Substitutions in a minibinder against a bacterial DUF1801 domain-containing protein

Target sequence: MLELRELIFQTASAVEGAGEIQETLKWGEPAYLTTKTRAGTTVRIGWKANAPERYAMYFHCQTNLIDTFRTLFPDDLRFEGNRAIVFDVGESIPREALSRCVAAALTYHLRKRKGKKPKPRTSR

Starting binder, 90 residues: SRKRRIKKIIREALEVEKEIEREGMEMNAKYGFDSDAYSDYKDEVEMYVFNIQEAADKDPKKGLKMLKKFKTKFSKKLMKLVKKAIKRNQ

Folding the sequences together gives this model.
């Protein structure tokens, strides 16, 4: 879970328009918000209570982001339902693919206001 | 001032959201909601808060109207989740 947290902050700092990320609790889970810019939708991290070896990154289902990610990264990421990317503890995280997913979430409303498709992550 | 009114609406929306979160977590602990339905409920609450904030910035009257409906709208949705959970256990 700490690796996911680090990836979220690193992605936010590299992506144009997301701004400062607020880390807080929403519904009792760690949540990452674009509070100042309102550029994106919330990214959450959760532990599976009945599966101690599994955790997940959650995305807002009304955005249809998970369907987009499933199309783009079918072999890199594992998905559950319409809102979750799932991980097992101890497995390496596919950072490039996941960073692009996080960037899309953190800029969701910004991109809708401008009518643009999600941009590839820019190297810094 | 206009800026003061907008900030007050947004602050109150966030306070109501915290109340809705507390109640939702309490009812889920008691009844055990379907996890997809509960997640949809959470997402709807968060999107409504976003919409209040966007509306209040453009038109404080519209933001205030949405704010006044906030608690009632989601109390109704929460009761639907509770009713479904009770029915599932019968």
């Amino acid at each position: 879970m700490l690796e996911l947290r680090e990836l979220i902050f690193q992605t936010a700092s590299a992506v144009e328009g997301a701004g400062e990320i607020q880390e807080t609790l929403k519904w009792g889970e760690p949540a990452y918000l674009t509070t100042k810019t309102r550029a994106g939708t919330t990214v959450r991290i959760g532990w599976k209570a009945n599966a101690p070896e599994r955790y997940a990154m959650y995305f807002h289902c009304q955005t249809n982001l998970i369907d987009t990610f499933r199309t783009l990264f079918p072999d890199d990421l594992r998905f559950e339902g319409n809102r979750a990317i799932v991980f097992d503890v101890g497995e390496s995280i596919p950072r490039e693919a996941l960073s692009r997913c996080v960037a899309a979430a953190l800029t969701y409303h910004l991109r809708k206001r401008k009518g643009k498709k999600p941009k590839p992550r820019t190297s810094r | 001032s206009r800026k003061r009114r907008i900030k007050k609406i947004i602050r109150e929306a966030l306070e109501v959201e915290k109340e809705i979160e507390r109640e939702g977590m309490e009812m889920n602990a008691k009844y055990g909601f379907d996890s997809d339905a509960y997640s949809d409920y959470k997402d709807e609450v968060e999107m409504y808060v976003f919409n209040i904030q966007e509306a209040a910035d453009k038109d404080p009257k519209k933001g205030l109207k949405m704010l006044k409906k906030f608690k009632t709208k989601f109390s109704k949705k929460l009761m639907k989740l509770v009713k479904k959970a009770i029915k599932r256990n019968q």

The site on this DUF1801 protein is largely basic. The target's Lys26, Arg38, Arg44 and Arg83 surround a surface that also offers Trp27, Thr42, His60, Cys61 and His109. The binder lays its acidic second helix across it, while its first helix reaches Lys26 and Trp27. Every structure and every change in binding described here is predicted, not measured.

Each design is made from the current lead and compared with it, beginning with the starting binder. Substituted residues are always the binder's, and the partners they contact are the target's.

1. The first design is E21K/Y38H/Y41Q/M47Q. Glu21 forms a salt bridge with the target's Lys26 and hydrogen bonds to the Trp27 backbone, both tyrosines lie against Trp27, and Met47 rests on His60 and His109. With these substitutions in place, predicted binding falls sharply. No reliable placement of the binder emerges. A lysine facing Lys26 and a thinner aromatic cover for Trp27 are both plausible causes.

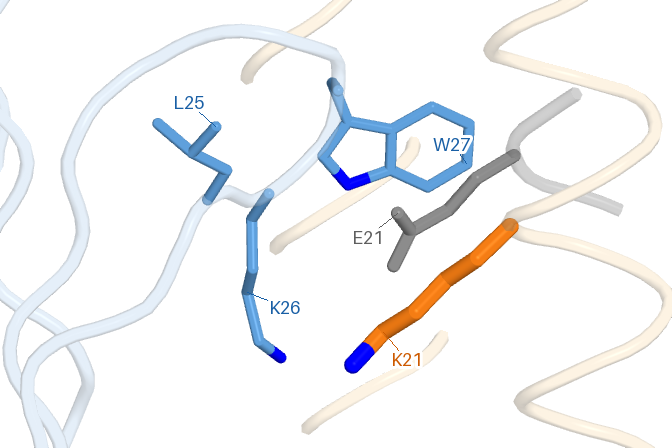
E21K beside the target's Leu25, Lys26 and Trp27, with the old side chain gray, the new one orange and target residues blue. Only one of the repeated predictions is pictured each time, with dashes for its possible hydrogen bonds; some don't hold up in repeat predictions, and the text doesn't count them.

2. Y41F/V45L/E46M/E54S alters two neighbors of Trp27 and two acids. Glu46 hydrogen bonds to Trp27 and Thr42 and pairs with Arg44, while Glu54 pairs with Arg38. The variant shows much poorer predicted binding, and its position is uncertain. The first two substitutions are conservative, so I suspect the polar site around 46, where methionine is a poor substitute for a carboxylate.

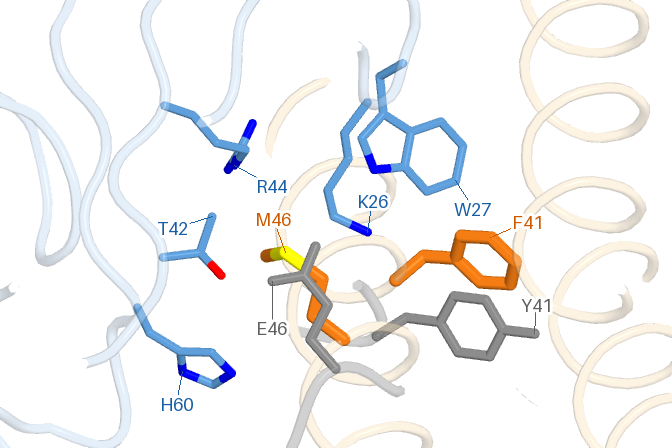
E46M and Y41F with the target's Lys26, Trp27, Thr42, Arg44 and His60.

3. In M25F/D40S/V45S, the original Met25 and Val45 both lean on Trp27, and Asp40 is salt-bridged to Arg83. Basically, the combination pushes computed binding far downward. Phe25 still meets the tryptophan and Ser40 hydrogen bonds to Arg83, but Ser45 only grazes Trp27. Losing valine's nonpolar surface against the indole may be the cost.

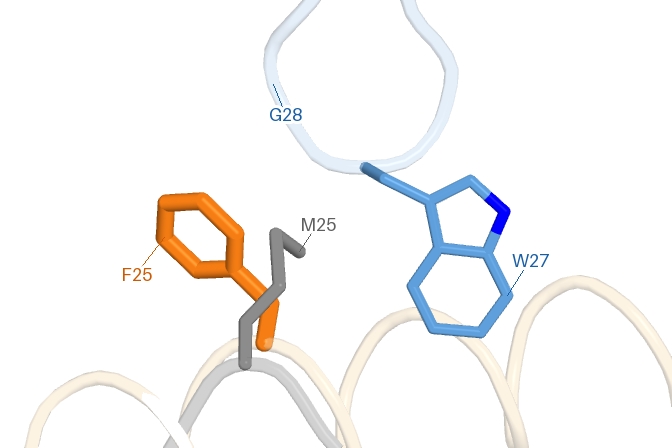
M25F near the target's Trp27 and Gly28.

4. E21K/S39F/E44F/E54R replaces the acids paired with Lys26 and Arg38, along with Ser39, which rests against Arg83, and Glu44, at the fringe of Gln62. With this set in place, modelled binding drops steeply, leaving no dependable arrangement of the complex. Two charge reversals against a basic surface suggest repulsion, though the added phenylalanines could contribute.

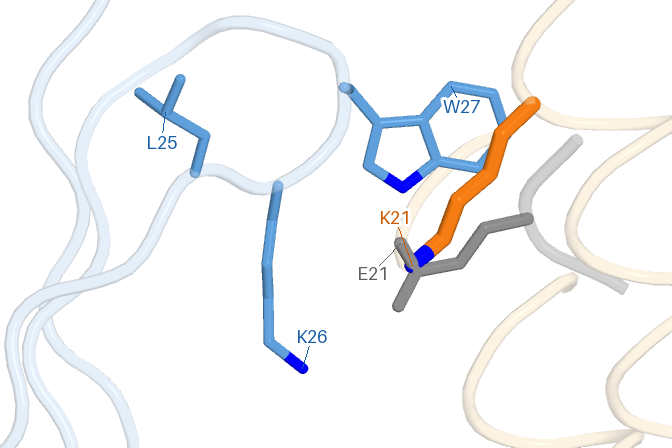
E21K with the target's Leu25, Lys26 and Trp27.

5. E21K/F50N/E54F changes the same partners of Lys26 and Arg38, plus Phe50, which lies against Arg38 and His109. This variant shows far weaker predicted binding and no well-defined binding mode. Lys21 is again suspect, but asparagine also gives up the broad ring that suits arginine and histidine neighbors.

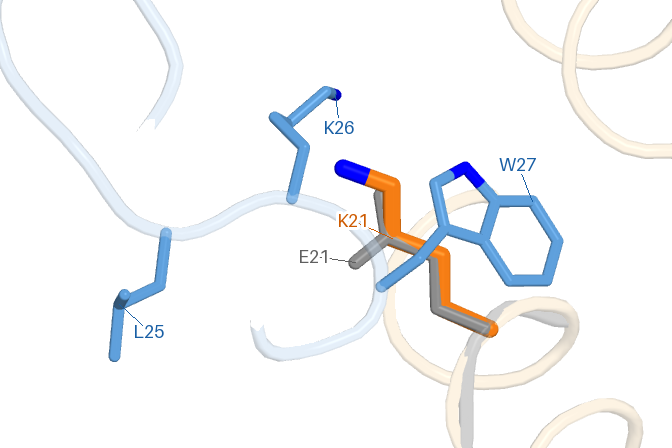
E21K superposed on the earlier design's pose, with the target's Leu25, Lys26 and Trp27.

6. Next comes E21V/D36L/D43Q/V45W. Glu21 and Val45 border Trp27, and Asp36 just reaches Arg83. Asp43 bridges Arg44 and Arg83, sits against His60 and Cys61, and hydrogen bonds to the Cys61 backbone. In essence, the substitutions drive predicted binding far down, and the binder cannot be placed with confidence. Glutamine cannot supply the charge between those arginines, and tryptophan may be too large for valine's space.

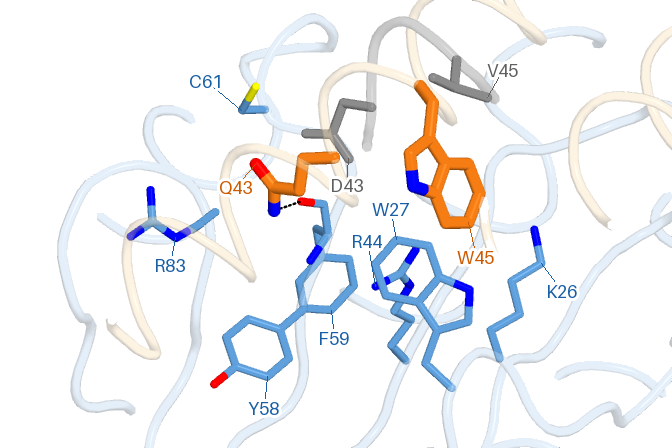
D43Q and V45W with the target's Lys26, Trp27, Arg44, Cys61 and Arg83.

7. E21M/D40E/E46L/Q53I involves the acids paired with Lys26, Arg83 and Arg44, respectively, and Gln53, which lies along Arg38. With these in place, computed binding falls a long way, and the docking is unresolved. Methionine and leucine cannot reproduce the hydrogen bonds of the glutamates at 21 and 46, which probably matters.

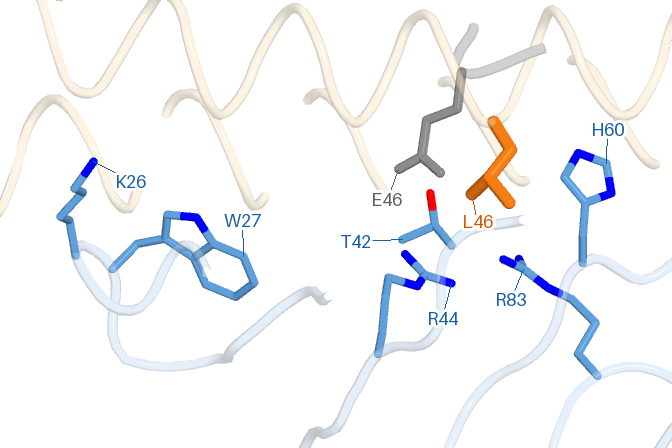
E46L among the target's Lys26, Trp27, Thr42, Arg44 and His60.

8. E21A/M25L/E46Y changes three residues that all touch Trp27, with Glu21 also reaching Lys26, and Glu46 reaching Thr42 and Arg44. The variant shows much poorer modelled binding, without a trustworthy structure. The same two carboxylates are gone, which points to them again without separating their roles.

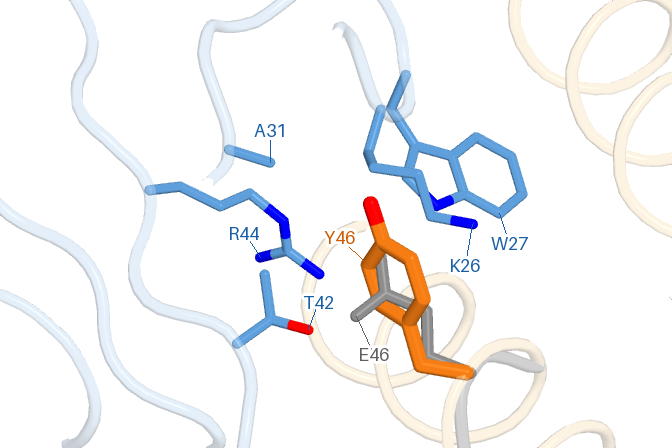
E46Y superposed on the earlier design's pose, with the target's Lys26, Trp27, Thr42 and Arg44.

9. In I10L/K42Q/E46S/M47A, Ile10 starts at the edge of Arg38, Lys42 against Trp27, Glu46 between Trp27, Thr42 and Arg44, and Met47 against His60 and His109. Basically, the set pushes predicted binding strongly downward. The binder shifts: Leu10 meets Arg38, Gln42 stays on Trp27, Ser46 bonds to His60 and Ala47 touches Gln62. The binder's Glu21 and Asp40 lose their salt bridges. Shrinking 46 and 47 together may remove what holds the helix in register.

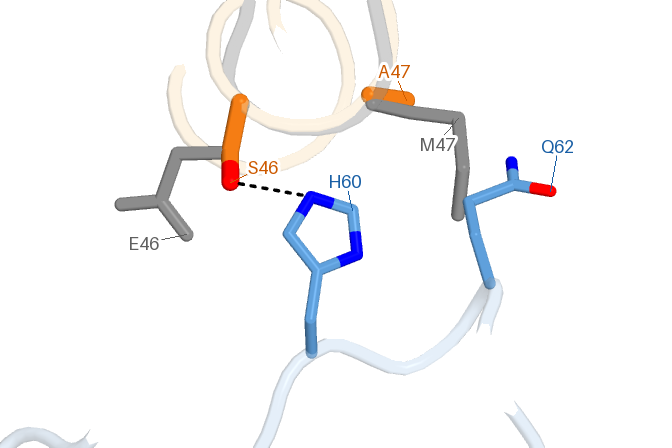
E46S and M47A near the target's His60 and Gln62, with the old binder superposed on the new pose.

10. S39G/E44Q/E46D changes Ser39 beside Arg83, Glu44 at the margin of Gln62, and Glu46 with its bonds to Trp27, Thr42 and Arg44. With these substitutions in place, predicted binding rises, and all three go forward in the current lead. Asp46 keeps the Thr42 hydrogen bond and settles against His60, giving up Trp27 and Arg44. Gly39 scarcely reaches Arg83, and Gln44 has no persistent partner. A shorter acid may fit more comfortably, but the contacts do not clearly explain the gain.

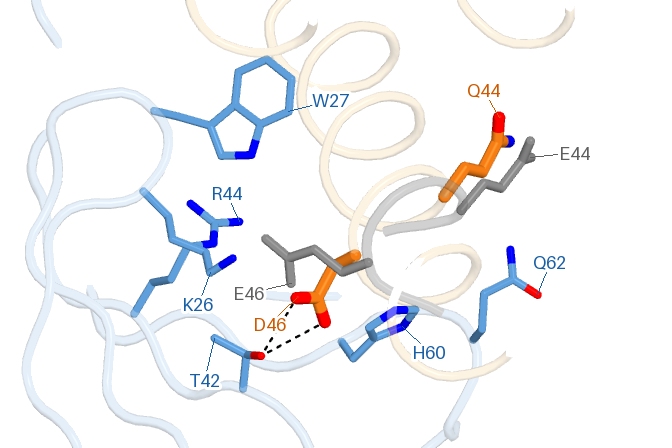
E46D and E44Q with the target's Trp27, Thr42, Arg44, His60 and Gln62.

11. M47E/F50Y/Q53F/K71E acts on Met47, now resting on His60, Phe50 against Arg38 and His109, and Gln53 along Arg38. Lys71, in the third helix, has no regular partner. The variant shows far poorer computed binding. The binder moves, Glu47 only brushes His60 and Gln62, and Tyr50 keeps His109 but loses Arg38. Phe53 meets Arg38, and Glu71 stays out of contact. Looser packing at 47 and 50 is a reasonable explanation.

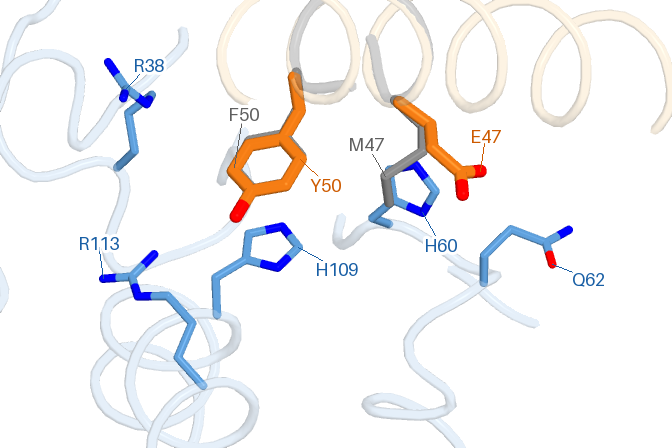
F50Y and M47E with the target's Arg38, His60, Gln62, His109 and Arg113.

12. E21L/D43E/F50L takes in Glu21 at Lys26 and Trp27, Asp43 between Arg44 and Arg83, and Phe50 at Arg38 and His109. In effect, it sends predicted binding steeply downward, with no settled position for the binder. Glutamate retains the charge at 43 but may overreach that tight network. The leucines also remove a hydrogen bond and an aromatic ring, so the cause remains open.

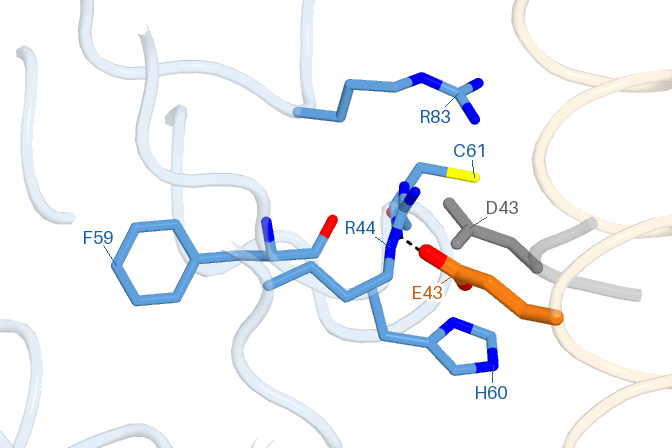
D43E with the target's Arg44, Phe59, His60, Cys61 and Arg83.

13. In M25R/S35E/M47L/E54Y, Met25 begins on Trp27, Ser35 just within reach of Arg83, Met47 on His60, and Glu54 paired with Arg38 and Arg113. With these in place, modelled binding falls heavily. Arg25 remains on Trp27 and Glu35 gains a salt bridge to Lys48, but Leu47 only skims His60 and Gln62, and Tyr54 hardly reaches Arg113. The binder's Gln53 also leaves Arg38. Weaker His60 packing and added positive charge near a basic surface may outweigh the new bridge.

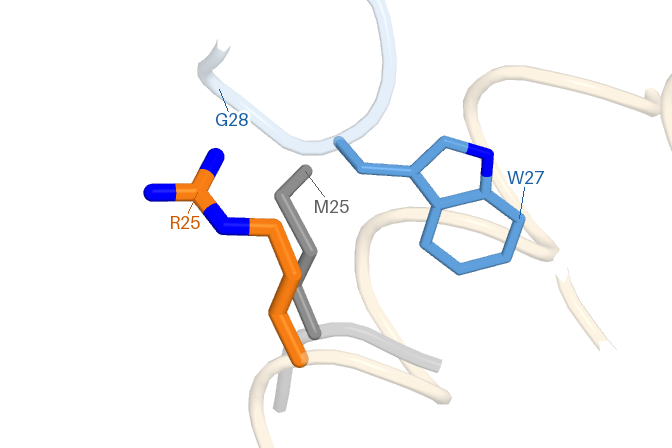
M25R beside the target's Trp27 and Gly28.

14. E15K/G39D/K42M/Q53F changes Glu15, which has no steady partner, Gly39 near Arg83, and Gln53 on Arg38. Lys42 lies on Trp27, close to the like charge of Arg44. The variant shows much weaker predicted binding. Lys15 remains free, Asp39 touches Arg83, Met42 and Phe53 keep their predecessors' packing partners, and the binder's Asp46 gains a bridge to Lys26. These contacts do not account for the loss.

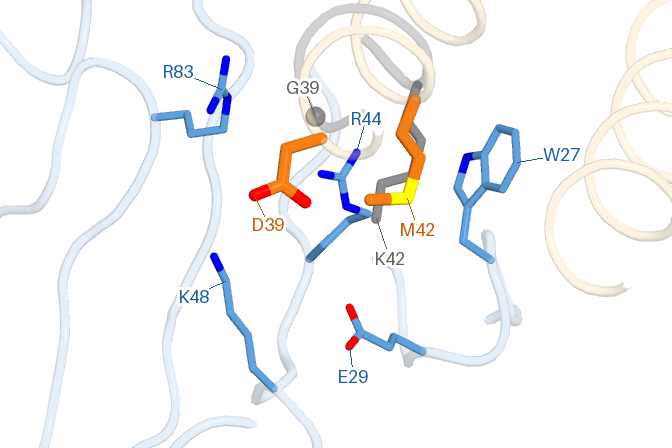
K42M and G39D with the target's Trp27, Glu29, Arg44, Lys48 and Arg83.

15. S35E/D40Q/K58R/D59N replaces Ser35, on the outskirts of Arg83, and Asp40, which is salt-bridged to it. Lys58 and Asp59 make no lasting contact. Basically, the combination pushes predicted binding upward, and all four substitutions join the current lead. Glu35 pairs with Lys48, Gln40 rests against Cys61, and Arg58 and Asn59 remain free. The binder's Lys42 now pairs with the target's Glu29, and its Gln53 gains a backbone hydrogen bond with Arg38. Extending the interface to Lys48 probably helps, although that bridge was not enough in design 13.

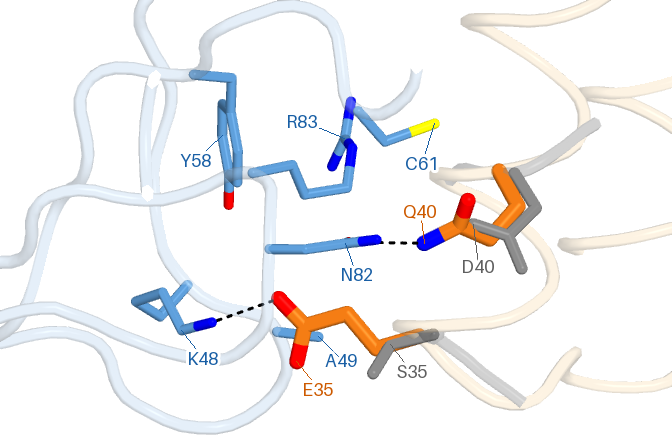
D40Q and S35E with the target's Lys48, Tyr58, Cys61, Asn82 and Arg83.

16. In I20L/Q44L/Q53N/E54D, Ile20 and Gln44 are marginal neighbors of Trp27 and Gln62, while Gln53 and Glu54 both engage Arg38. With these in place, computed binding stays about level, so the current lead is kept. Leu20 remains marginal and Leu44 lies against Gln62, but the shorter Asn53 and Asp54 scarcely reach Arg38. Either those Arg38 contacts are worth little or the new packing offsets their loss.

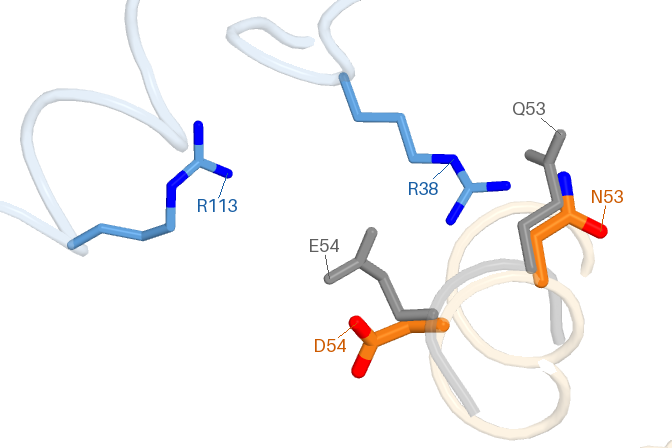
Q53N and E54D near the target's Arg38 and Arg113.

17. E35M/D43G/D57E alters the partner of Lys48, the aspartate between Arg44 and Arg83, and Asp57, which pairs with Arg38. The variant shows far poorer predicted binding. Glu57 keeps its bridge, but Met35 loses Lys48 and Gly43 retains only glancing contact with His60 and Gln62. The binder's Lys42, Asp46 and Met47 also let go of Glu29, Thr42 and His60, respectively. Removing Asp43 is the likeliest cause, since its whole network disappears.

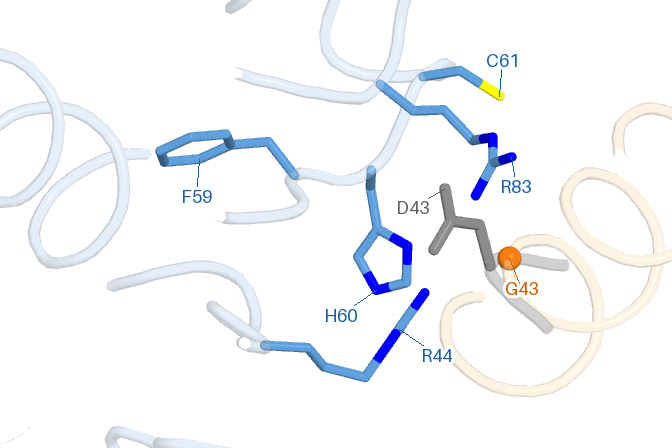
D43G with the target's Arg44, Phe59, His60, Cys61 and Arg83.

18. E21N/K42P/D46E/Q53M changes Glu21 at Lys26 and Trp27, Lys42 at Trp27 and Glu29, Asp46 at Thr42, and Gln53 at Arg38. In essence, it pushes modelled binding far lower, and no credible complex results. Proline probably distorts the main binding helix, so this says little about restoring glutamate at 46.

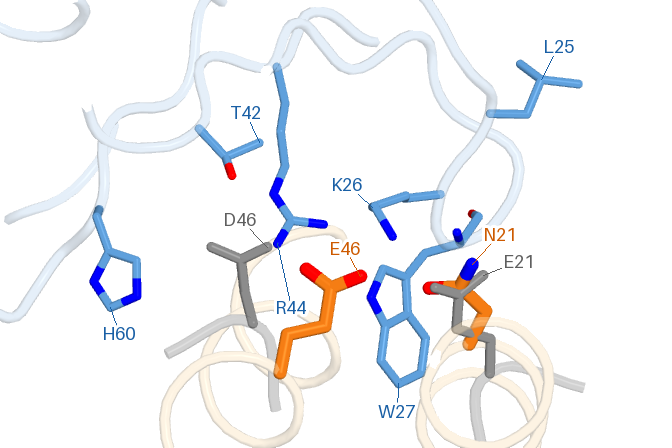
E21N and D46E superposed on the earlier design's pose, with the target's Lys26, Trp27, Thr42, Arg44 and His60.

19. E17I/F50M/D57I replaces Glu17 and Asp57, salt-bridged to Lys26 and Arg38, and Phe50, against Arg38 and His109. With these in place, predicted binding falls sharply. Ile17 only grazes Lys26, while Met50 and Ile57 hold no steady contact. The binder's Tyr38 leaves Trp27, and its Asp46 trades Thr42 for Trp27 and Arg44. The interface appears to loosen at both the Lys26 and Arg38 ends.

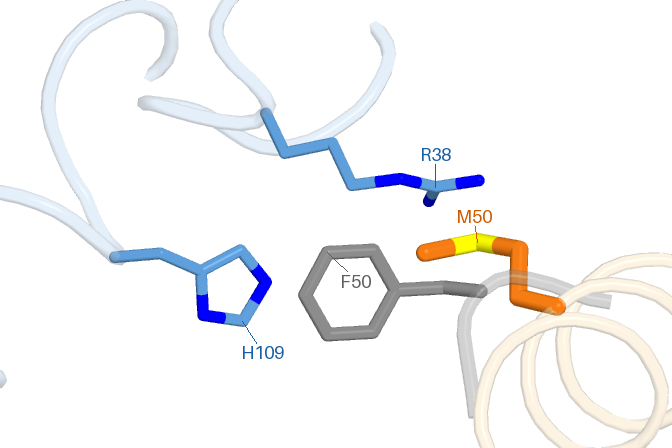
F50M beside the target's Arg38 and His109.

The best overall is design 15, which carries S35E/S39G/D40Q/E44Q/E46D/K58R/D59N. It is predicted to bind far better than the starting binder, with a confidently modelled interface.

Final sequence: SRKRRIKKIIREALEVEKEIEREGMEMNAKYGFDEDAYGQYKDQVDMYVFNIQEAADRNPKKGLKMLKKFKTKFSKKLMKLVKKAIKRNQ

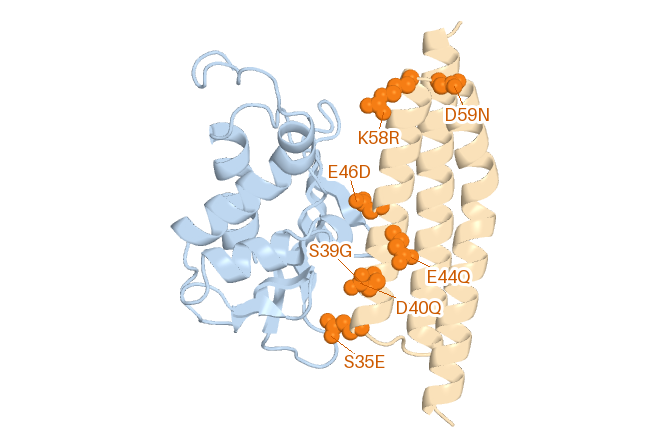
The final complex, with the target pale blue, the binder pale orange and side chains that differ from the start as orange spheres.

No substitution was tested alone, so the preferences of individual positions are inferences. The predictions favor acids placed to meet the target's basic residues: binder Asp43 between Arg44 and Arg83, Glu17 and Glu21 by Lys26, Glu35 at Lys48, and Asp57 at Arg38. Position 46 does best as a short acid bonded to Thr42. Not every salt bridge appears necessary, since the one from 40 is given up in an improved design and the one from 54 in a level design.

The predictions also favor enclosing the target's Trp27 with the binder's Met25, Tyr38, Tyr41, Val45 and Lys42, the last of which also reaches Glu29. Further along the helix, they favor Met47 against His60 and Phe50 against Arg38 and His109. Positions 20, 44, 53 and 54 tolerate modest changes, at least in combination.

The things to avoid, on these predictions, are charge reversals facing the basic residues, nonpolar side chains at 21 or 46, thinner packing around Trp27, and proline in the second helix. Every design that replaces Glu21, Asp43, Met47 or Phe50 has much weaker predicted binding, even when the replacement looks conservative.